The surface that this 79-residue minibinder covered on its target, a DUF7282 domain-containing protein, was a patch of strands and adjoining loops. It offered nonpolar side chains to pack against, exposed backbone groups for hydrogen bonding, and a few charged residues.

Target sequence: MKKHLMTSAFLAATLASGSALAMDNMKVGVWGDNQSVADGTVTAKKVVAEENGWLVVHRTDESGKPGPVVAHAPLRKGKNSDVAAILTEDVKSGDMLMLMLHSEDGGMKTGIFEYTLGAKEDGPIKKDGKLVMKTITAK

Starting binder sequence: VAARRPVSLEEFFRIVREELEAALASGEPGALEEAYNILQEGFQVQPREVRRESRGPLRRLQSGDPAVAREVLAELRAR

In silico complex, binder last:
Amino acid sequence: MKKHLMTSAFLAATLASGSALAMDNMKVGVWGDNQSVADGTVTAKKVVAEENGWLVVHRTDESGKPGPVVAHAPLRKGKNSDVAAILTEDVKSGDMLMLMLHSEDGGMKTGIFEYTLGAKEDGPIKKDGKLVMKTITAK
Amino acid sequence: VAARRPVSLEEFFRIVREELEAALASGEPGALEEAYNILQEGFQVQPREVRRESRGPLRRLQSGDPAVAREVLAELRAR
């Protein structure tokens, strides 16, 4: 069954001009601030991705090592603003979180988040040997 | 159809119900996970008040469990 009509109409109008220009001038990165997460979400202010991928939220601590995944949200190639990820568990004030850019590859099915800590599927993206991430503290 | 633009809470919940109904009716493996990803993309662009009210139902859908999806659907239909 071909359902081209709906997708072609809105995709062409909204994405072509803004996303292309933004990618020409934007560095890959994750931006986010310390924030309350009592409402069950954590938001990255901005994420710039070179390909479709995932914002993945890990627990962490003062050691700076990524811990378990507690949220994820899909990303589109280019600039993503106000990316809100829904937490799978309660996060308390003072807990530290890493907002991290992950790939959309190595999995069985595109569009399904398949990463678990240490897995190769949808794994973290590195630039210049470093994770693309931002550590925040929940308020 | 995912809500790729800000909508009212009522309209967003209608979209959630429709995606769940389609995924449950299909019975295909992964259909509920795919529905969740579509709904999460729509959730990201919603105003704060819509996000505040809809994140609870969406949080429950992350597992892809059909029994949970049916519970959420019933609750949304009762609203």
């Amino acid at each position: 069954m071909k359902k081209h009509l709906m997708t072609s109409a809105f995709l062409a109008a909204t994405l072509a001009s803004g996303s292309a220009l933004a990618m020409d001038n934007m560095k890959v990165g994750v931006w986010g601030d310390n924030q309350s997460v009592a409402d069950g979400t954590v938001t990255a202010k901005k994420v710039v991705a070179e390909e479709n991928g995932w914002l993945v939220v890990h627990r962490t601590d003062e050691s700076g090592k990524p811990g378990p995944v507690v949220a994820h949200a899909p990303l589109r190639k280019g600039k993503n603003s106000d990316v809100a990820a829904i937490l799978t568990e309660d996060v308390k004030s003072g807990d530290m979180l890493m907002l991290m850019l992950h790939s959309e590859d190595g999995g069985m099915k595109t569009g399904i988040f398949e990463y678990t800590l240490g897995a190769k599927e949808d794994g973290p993206i590195k630039k210049d040997g470093k994770l693309v991430m931002k550590t925040i503290t929940a308020k | 159809v995912a809500a790729r633009r800000p909508v009212s809470l009522e309209e967003f919940f209608r979209i959630v119900r429709e995606e769940l109904e389609a995924a449950l009716a299909s019975g295909e493996p992964g259909a509920l996970e795919e529905a969740y990803n579509i709904l999460q993309e729509g959730f990201q662009v919603q105003p704060r008040e819509v996000r505040r009210e809809s994140r609870g139902p969406l949080r429950r859908l992350q597992s892809g469990d059909p029994a949970v999806a049916r519970e959420v659907l019933a609750e949304l239909r009762a609203r």

The binder met this surface mainly with its second and third helices. From the second, Gln40 lay against target Ala73 and Pro74, Glu41 formed a salt bridge with target Arg76, and Phe43 rested on target Thr41 and Ile86. From the third, Leu58, Arg59 and Gln62 gathered around that same isoleucine, while Arg55 hydrogen-bonded to the backbone of target Asp39.

Each variant was made by mutating the current lead, the best binder design up to that point. All structures and binding changes described here were computed predictions, not experimental observations.

## Methionine at position 40

Methionine in place of Gln40 enhanced predicted affinity for the target. The glutamine had packed against target Ala73 and Pro74 and hydrogen-bonded to the backbone of Ala84. Methionine gave up that bond and spanned target Pro74 and Ile86, a nonpolar pair that probably suited its flexible, hydrophobic side chain. The binder also shifted, bringing its Gln62 into packing and hydrogen-bonding contact with target His72. This variant became the current lead.

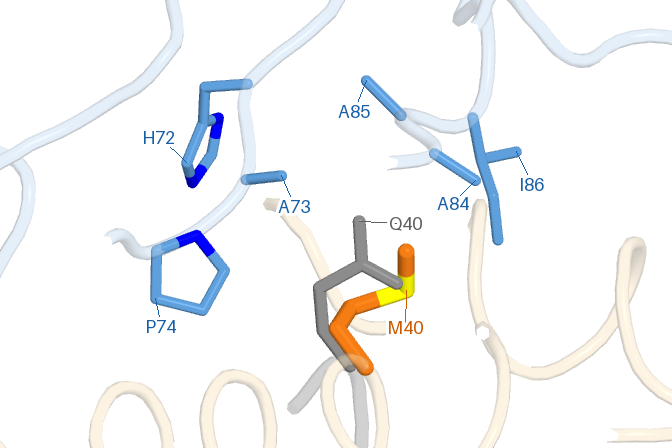
Methionine (new side chain, orange) in place of binder Gln40 (old side chain, gray), with target residues including Pro74, Ala84 and Ile86 in blue. Only one of the repeated predictions is pictured each time, with dashes for its possible hydrogen bonds; some don't hold up in repeat predictions, and the text doesn't count them.

## Phenylalanine at position 40

The predicted affinity of the variant with phenylalanine in place of Met40 came out far behind that of the current lead. Methionine had reached target Pro74 and Ile86, but the new binder could not be placed reliably, leaving no contacts to compare. A rigid ring may not have fitted where a flexible chain did. Met40 stayed.

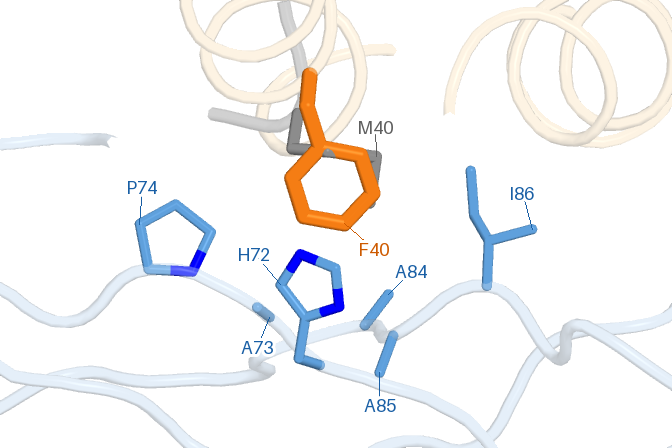
Phenylalanine in place of binder Met40, with target Ala73, Pro74 and Ile86.

## Valine at 15, tryptophan at 43

With valine in place of Ile15 and tryptophan in place of Phe43, modelled binding got much better. Position 15, in the first helix, had no lasting target contact before or after. At 43, tryptophan kept phenylalanine's contacts with target Thr41 and Ile86 and added Ala84. As the binder resettled, its Glu33 met target Trp54 and its Tyr36 hydrogen-bonded to the backbone of target His72.

Broader coverage of the strands by the larger ring was a plausible cause, although neither mutation was tested alone. Both were carried forward.

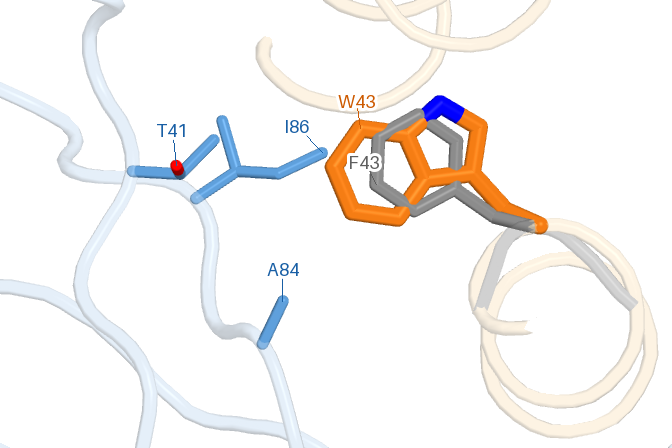
Tryptophan in place of binder Phe43, with the old binder overlaid on the new pose beside target Thr41, Ala84 and Ile86.

## Glutamine at position 40

With glutamine back in place of Met40, the target was predicted to be bound far worse than by the current lead. The methionine that lay across target Pro74 and Ile86 was gone, and no dependable bound arrangement emerged. Glutamine had now trailed methionine in two backgrounds, suggesting that this spot preferred a nonpolar chain to an amide. Met40 was retained.

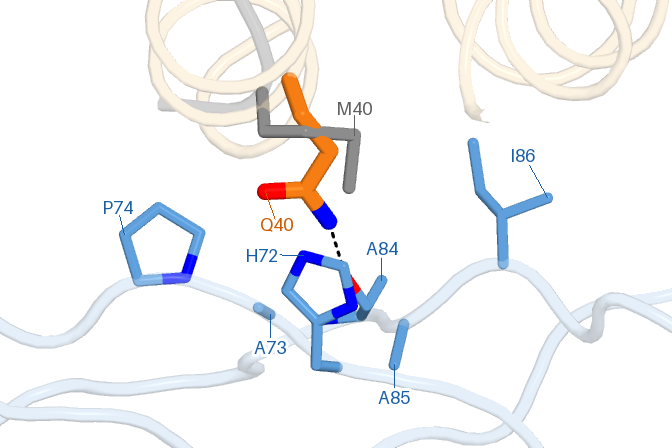
Glutamine in place of binder Met40, with target Pro74, Ala84 and Ile86.

## Phenylalanine at position 64

Phenylalanine in place of Gly64 reduced predicted affinity. The loop glycine had made no regular target contact, and the ring only grazed target His72. Meanwhile the binder moved: its Tyr36 lost both packing and a backbone hydrogen bond with that histidine, and its Arg59 left target Thr88. The marginal new contact apparently did not repay those losses, and the mutation was dropped.

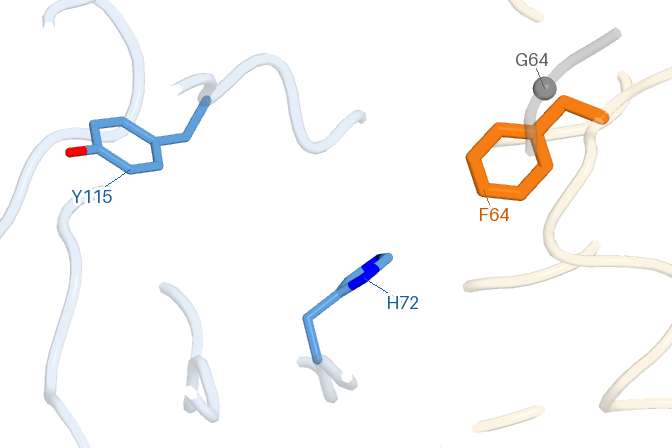
Phenylalanine in place of binder Gly64, with target His72 and Tyr115.

## Threonine at position 45

Set against the current lead, the variant with threonine in place of Val45 came out far behind in computed affinity. Neither residue consistently touched the target, although the binder shifted and its neighboring Gln44 stopped packing against target Ala84. Threonine swaps a methyl group for a hydroxyl, which might have disturbed the second helix's packing within the binder, but the contacts alone did not explain so large a loss. Val45 stayed.

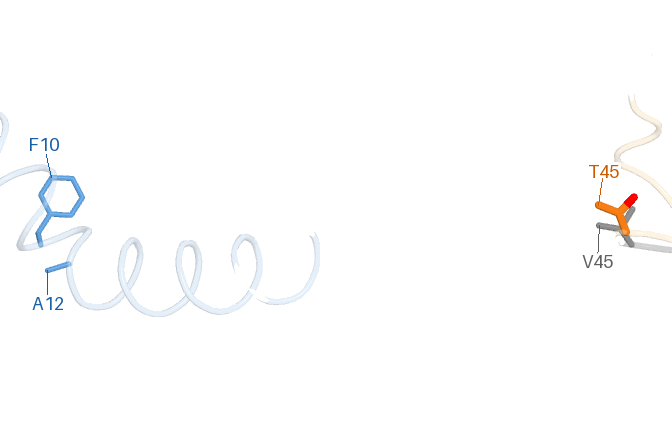
Threonine in place of binder Val45, with target Phe10 and Ala12.

## Aspartate at position 23

When it came to aspartate in place of Ala23, predicted binding got worse. This first-helix position held no stable target contact in either form, yet binder Glu33 slipped away from target Trp54. Aspartate favors helices less than alanine does, so an indirect effect through the fold was possible. The alanine was kept.

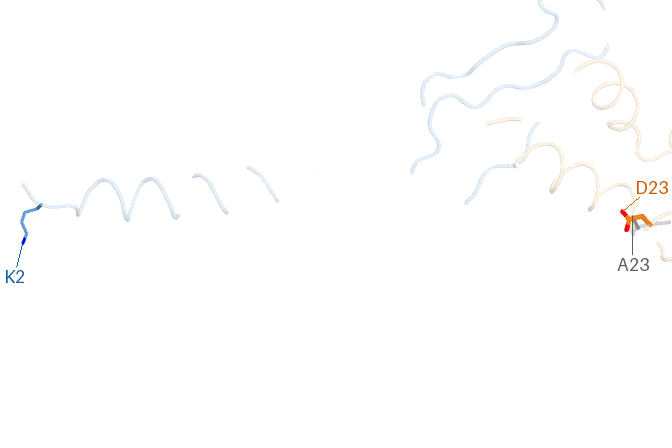
Aspartate in place of binder Ala23, with target Lys2.

## Threonine at 44, arginine at 62

With threonine in place of Gln44 and arginine in place of Gln62, the target was expected to be bound much more weakly than by the current lead. In the lead, Gln44 packed against target Val83 and Ala84 and hydrogen-bonded to the latter's backbone. Gln62 bonded to the target backbone at His72 and Ile86, and to the histidine side chain.

The variant gave no trustworthy complex and was discarded. Threonine lacks glutamine's reach, and arginine's side chain cannot accept hydrogen bonds as an amide does, so either or both could have been responsible.

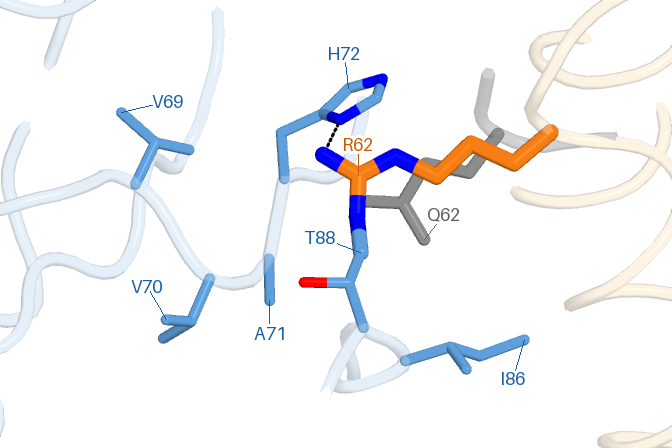
Arginine in place of binder Gln62, with target His72, Ile86 and Thr88.

## Isoleucine at position 3

Isoleucine in place of Ala3 was about neutral for predicted affinity. The binder moved, but neither side chain in this loop near its amino terminus engaged the target steadily. The added hydrophobic bulk seemed to have nothing to rest on, and it was not adopted.

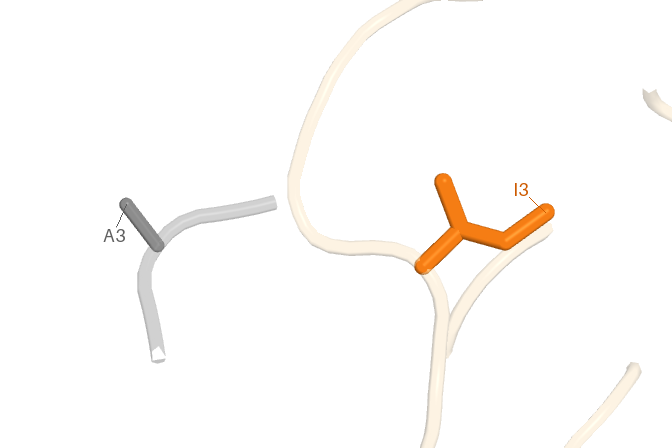
Isoleucine in place of binder Ala3, with the old binder overlaid on the new pose and no target residue near enough to draw.

## Phenylalanine at 44, lysine at 59

The modelled affinity of the variant with phenylalanine in place of Gln44 and lysine in place of Arg59 fell far short of the current lead's. Gln44 had hydrogen-bonded to the backbone of target Ala84, while Arg59 had lain against target Ile86 and Thr88 and bonded to the backbone of Leu87 and Thr88.

The variant's position on the target was too uncertain to read. Phenylalanine cannot reproduce an amide's hydrogen bonds, and lysine lacks arginine's broad, flat donor group, but their effects could not be separated. Neither was kept.

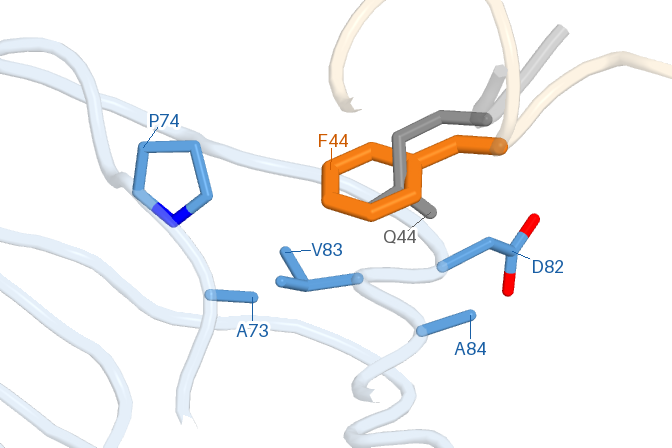
Phenylalanine in place of binder Gln44, with target Pro74, Val83 and Ala84.

## Histidine at position 62

As for histidine in place of Gln62, computed binding got worse. Glutamine's hydrogen bonds to target His72 and Ile86 gave way to packing against Thr88. Binder Asn37 gained a hydrogen bond to target His72, but binder Tyr36 lost its bond to that residue's backbone, and binder Glu33 left target Trp54 and Ile112. The ring probably could not match the geometry of the flexible amide, and Gln62 remained.

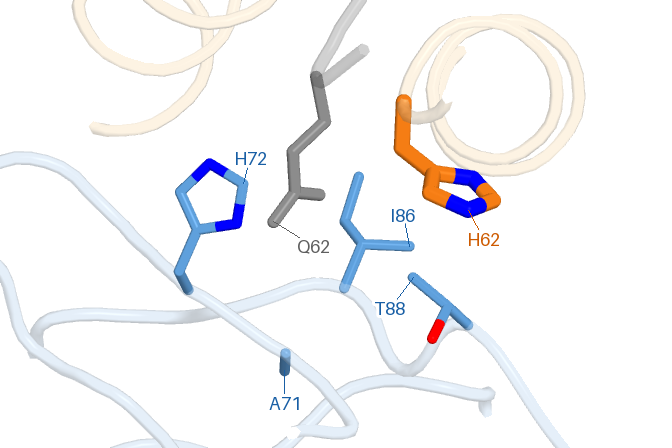
Histidine in place of binder Gln62, with target His72, Ile86 and Thr88.

## Phenylalanine at position 19

With phenylalanine in place of Glu19, the target was predicted to be bound far less well than by the current lead. The glutamate, in the first helix, had no persistent target partner. Phenylalanine found target Leu5, outside the main site, while the binder shifted and its Glu33 lost target Trp54. The new contact may have favored a poorer orientation, though the size of the drop remained unexplained. The variant was set aside.

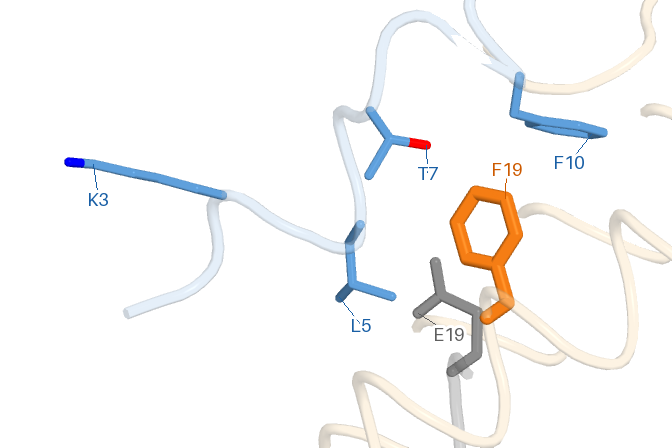
Phenylalanine in place of binder Glu19, with target Leu5, Thr7 and Phe10.

## Alanine at position 37

Alanine in place of Asn37 enhanced modelled affinity. Both residues packed against target Trp54 and Pro74, but alanine did so without holding a polar amide against those rings, and it is also a better helix former. Its small size may have let the second helix settle more snugly: binder Tyr36 now reached target Trp54, although binder Arg55 lost contact with target Thr41. This variant became the current lead.

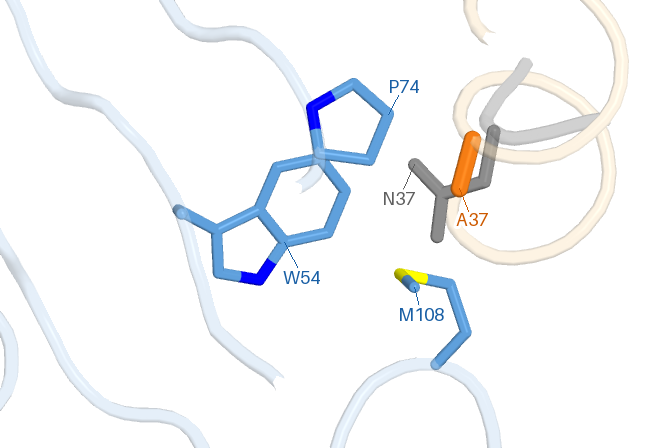
Alanine in place of binder Asn37, with target Trp54, Pro74 and Met108.

## Tryptophan at position 34

The predicted affinity of the variant with tryptophan in place of Glu34 came out roughly even with the current lead's. Glutamate had made no sustained contact, whereas tryptophan lay against target Phe113 in a shifted complex. Pairing with this loop residue perhaps buried too little of the large ring to bring a net gain. Glu34 stayed.

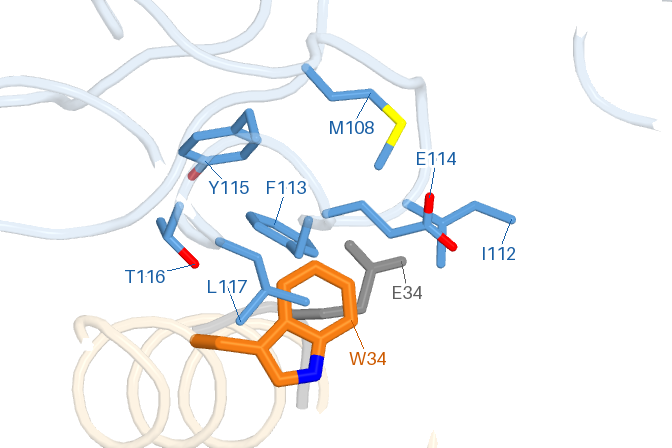
Tryptophan in place of binder Glu34, with target Ile112, Phe113 and Tyr115.

## Glutamine at position 22

When it came to glutamine in place of Ala22, predicted binding stayed about where it was. Despite some movement of the binder, neither residue kept in touch with the target. Both suit a helix, which may explain the tolerance. The current lead was unchanged.

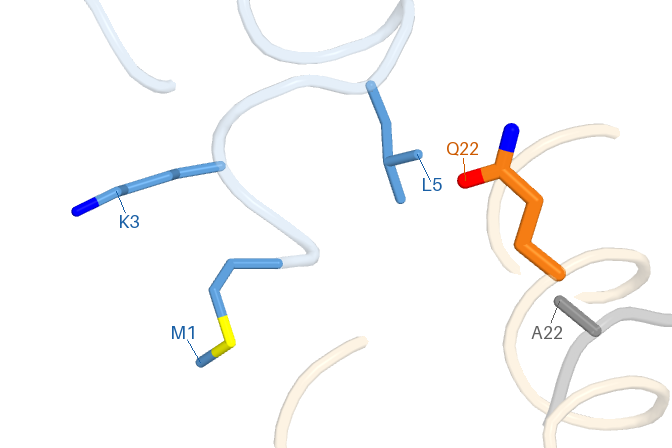
Glutamine in place of binder Ala22, with target Met1, Lys3 and Leu5.

## Arginine at 33, phenylalanine at 58

With arginine in place of Glu33 and phenylalanine in place of Leu58, the target was expected to be bound worse than by the current lead. Position 33 traded target Trp54 and Phe113 for Ile112, while position 58 stayed on target Ile86. Binder Tyr36 lost its packing against target Trp54 and its bond to the His72 backbone, and binder Arg59 came off target Ile86. The reversed charge, the bulkier ring or both may have displaced these neighbors. Neither mutation was retained.

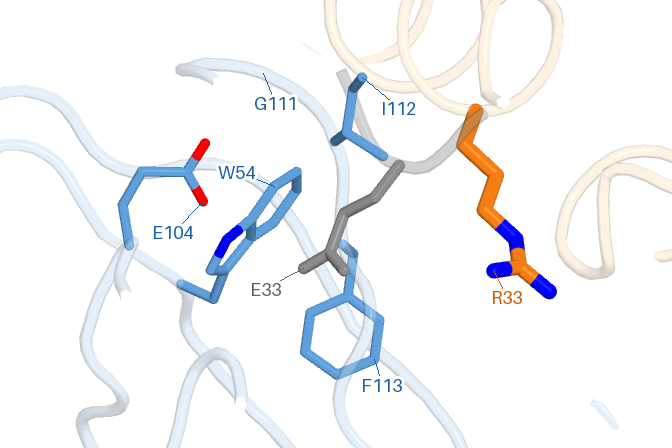
Arginine in place of binder Glu33, with target Trp54, Ile112 and Phe113.

## The resulting design and the target's preferences

The best design overall carried valine in place of Ile15, alanine in place of Asn37, methionine in place of Gln40 and tryptophan in place of Phe43. It was predicted to bind far better than the starting binder, with a confidently modelled interface.

Final binder sequence: VAARRPVSLEEFFRVVREELEAALASGEPGALEEAYAILMEGWQVQPREVRRESRGPLRRLQSGDPAVAREVLAELRAR

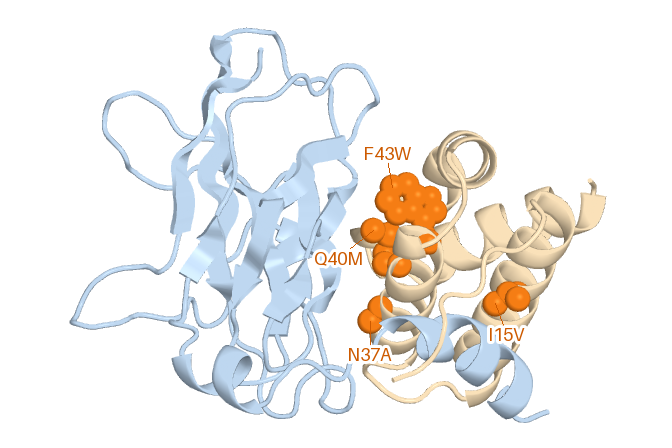
The whole final complex, with the target pale blue, the binder pale orange and the side chains that differ from the start as orange spheres.

The predictions favored a nonpolar center with carefully matched shapes. That meant a small residue at binder position 37 against target Trp54 and Pro74, flexible methionine at 40 across target Pro74 and Ile86, and leucine at 58 on that same isoleucine. Tryptophan at 43 covered target Thr41, Ala84 and Ile86, though its gain was seen only together with binder Val15.

Around this center, the favored designs hydrogen-bonded to the target's backbone: binder Tyr36 to His72, binder Gln44 to Ala84, binder Arg55 to Asp39, and binder Gln62 to His72 and Ile86. The binder's Glu41 paired with target Arg76, its Glu33 lay against target Trp54 and Phe113, and its Arg59 ran along target Ile86 to Thr88.

The predictions disfavored phenylalanine or glutamine at binder position 40, and every variant that replaced Gln44 or Gln62. Aromatic rings added at the periphery brought no gain or did harm, and more polar residues at binder positions 23 and 45 were costly even without steady target contact.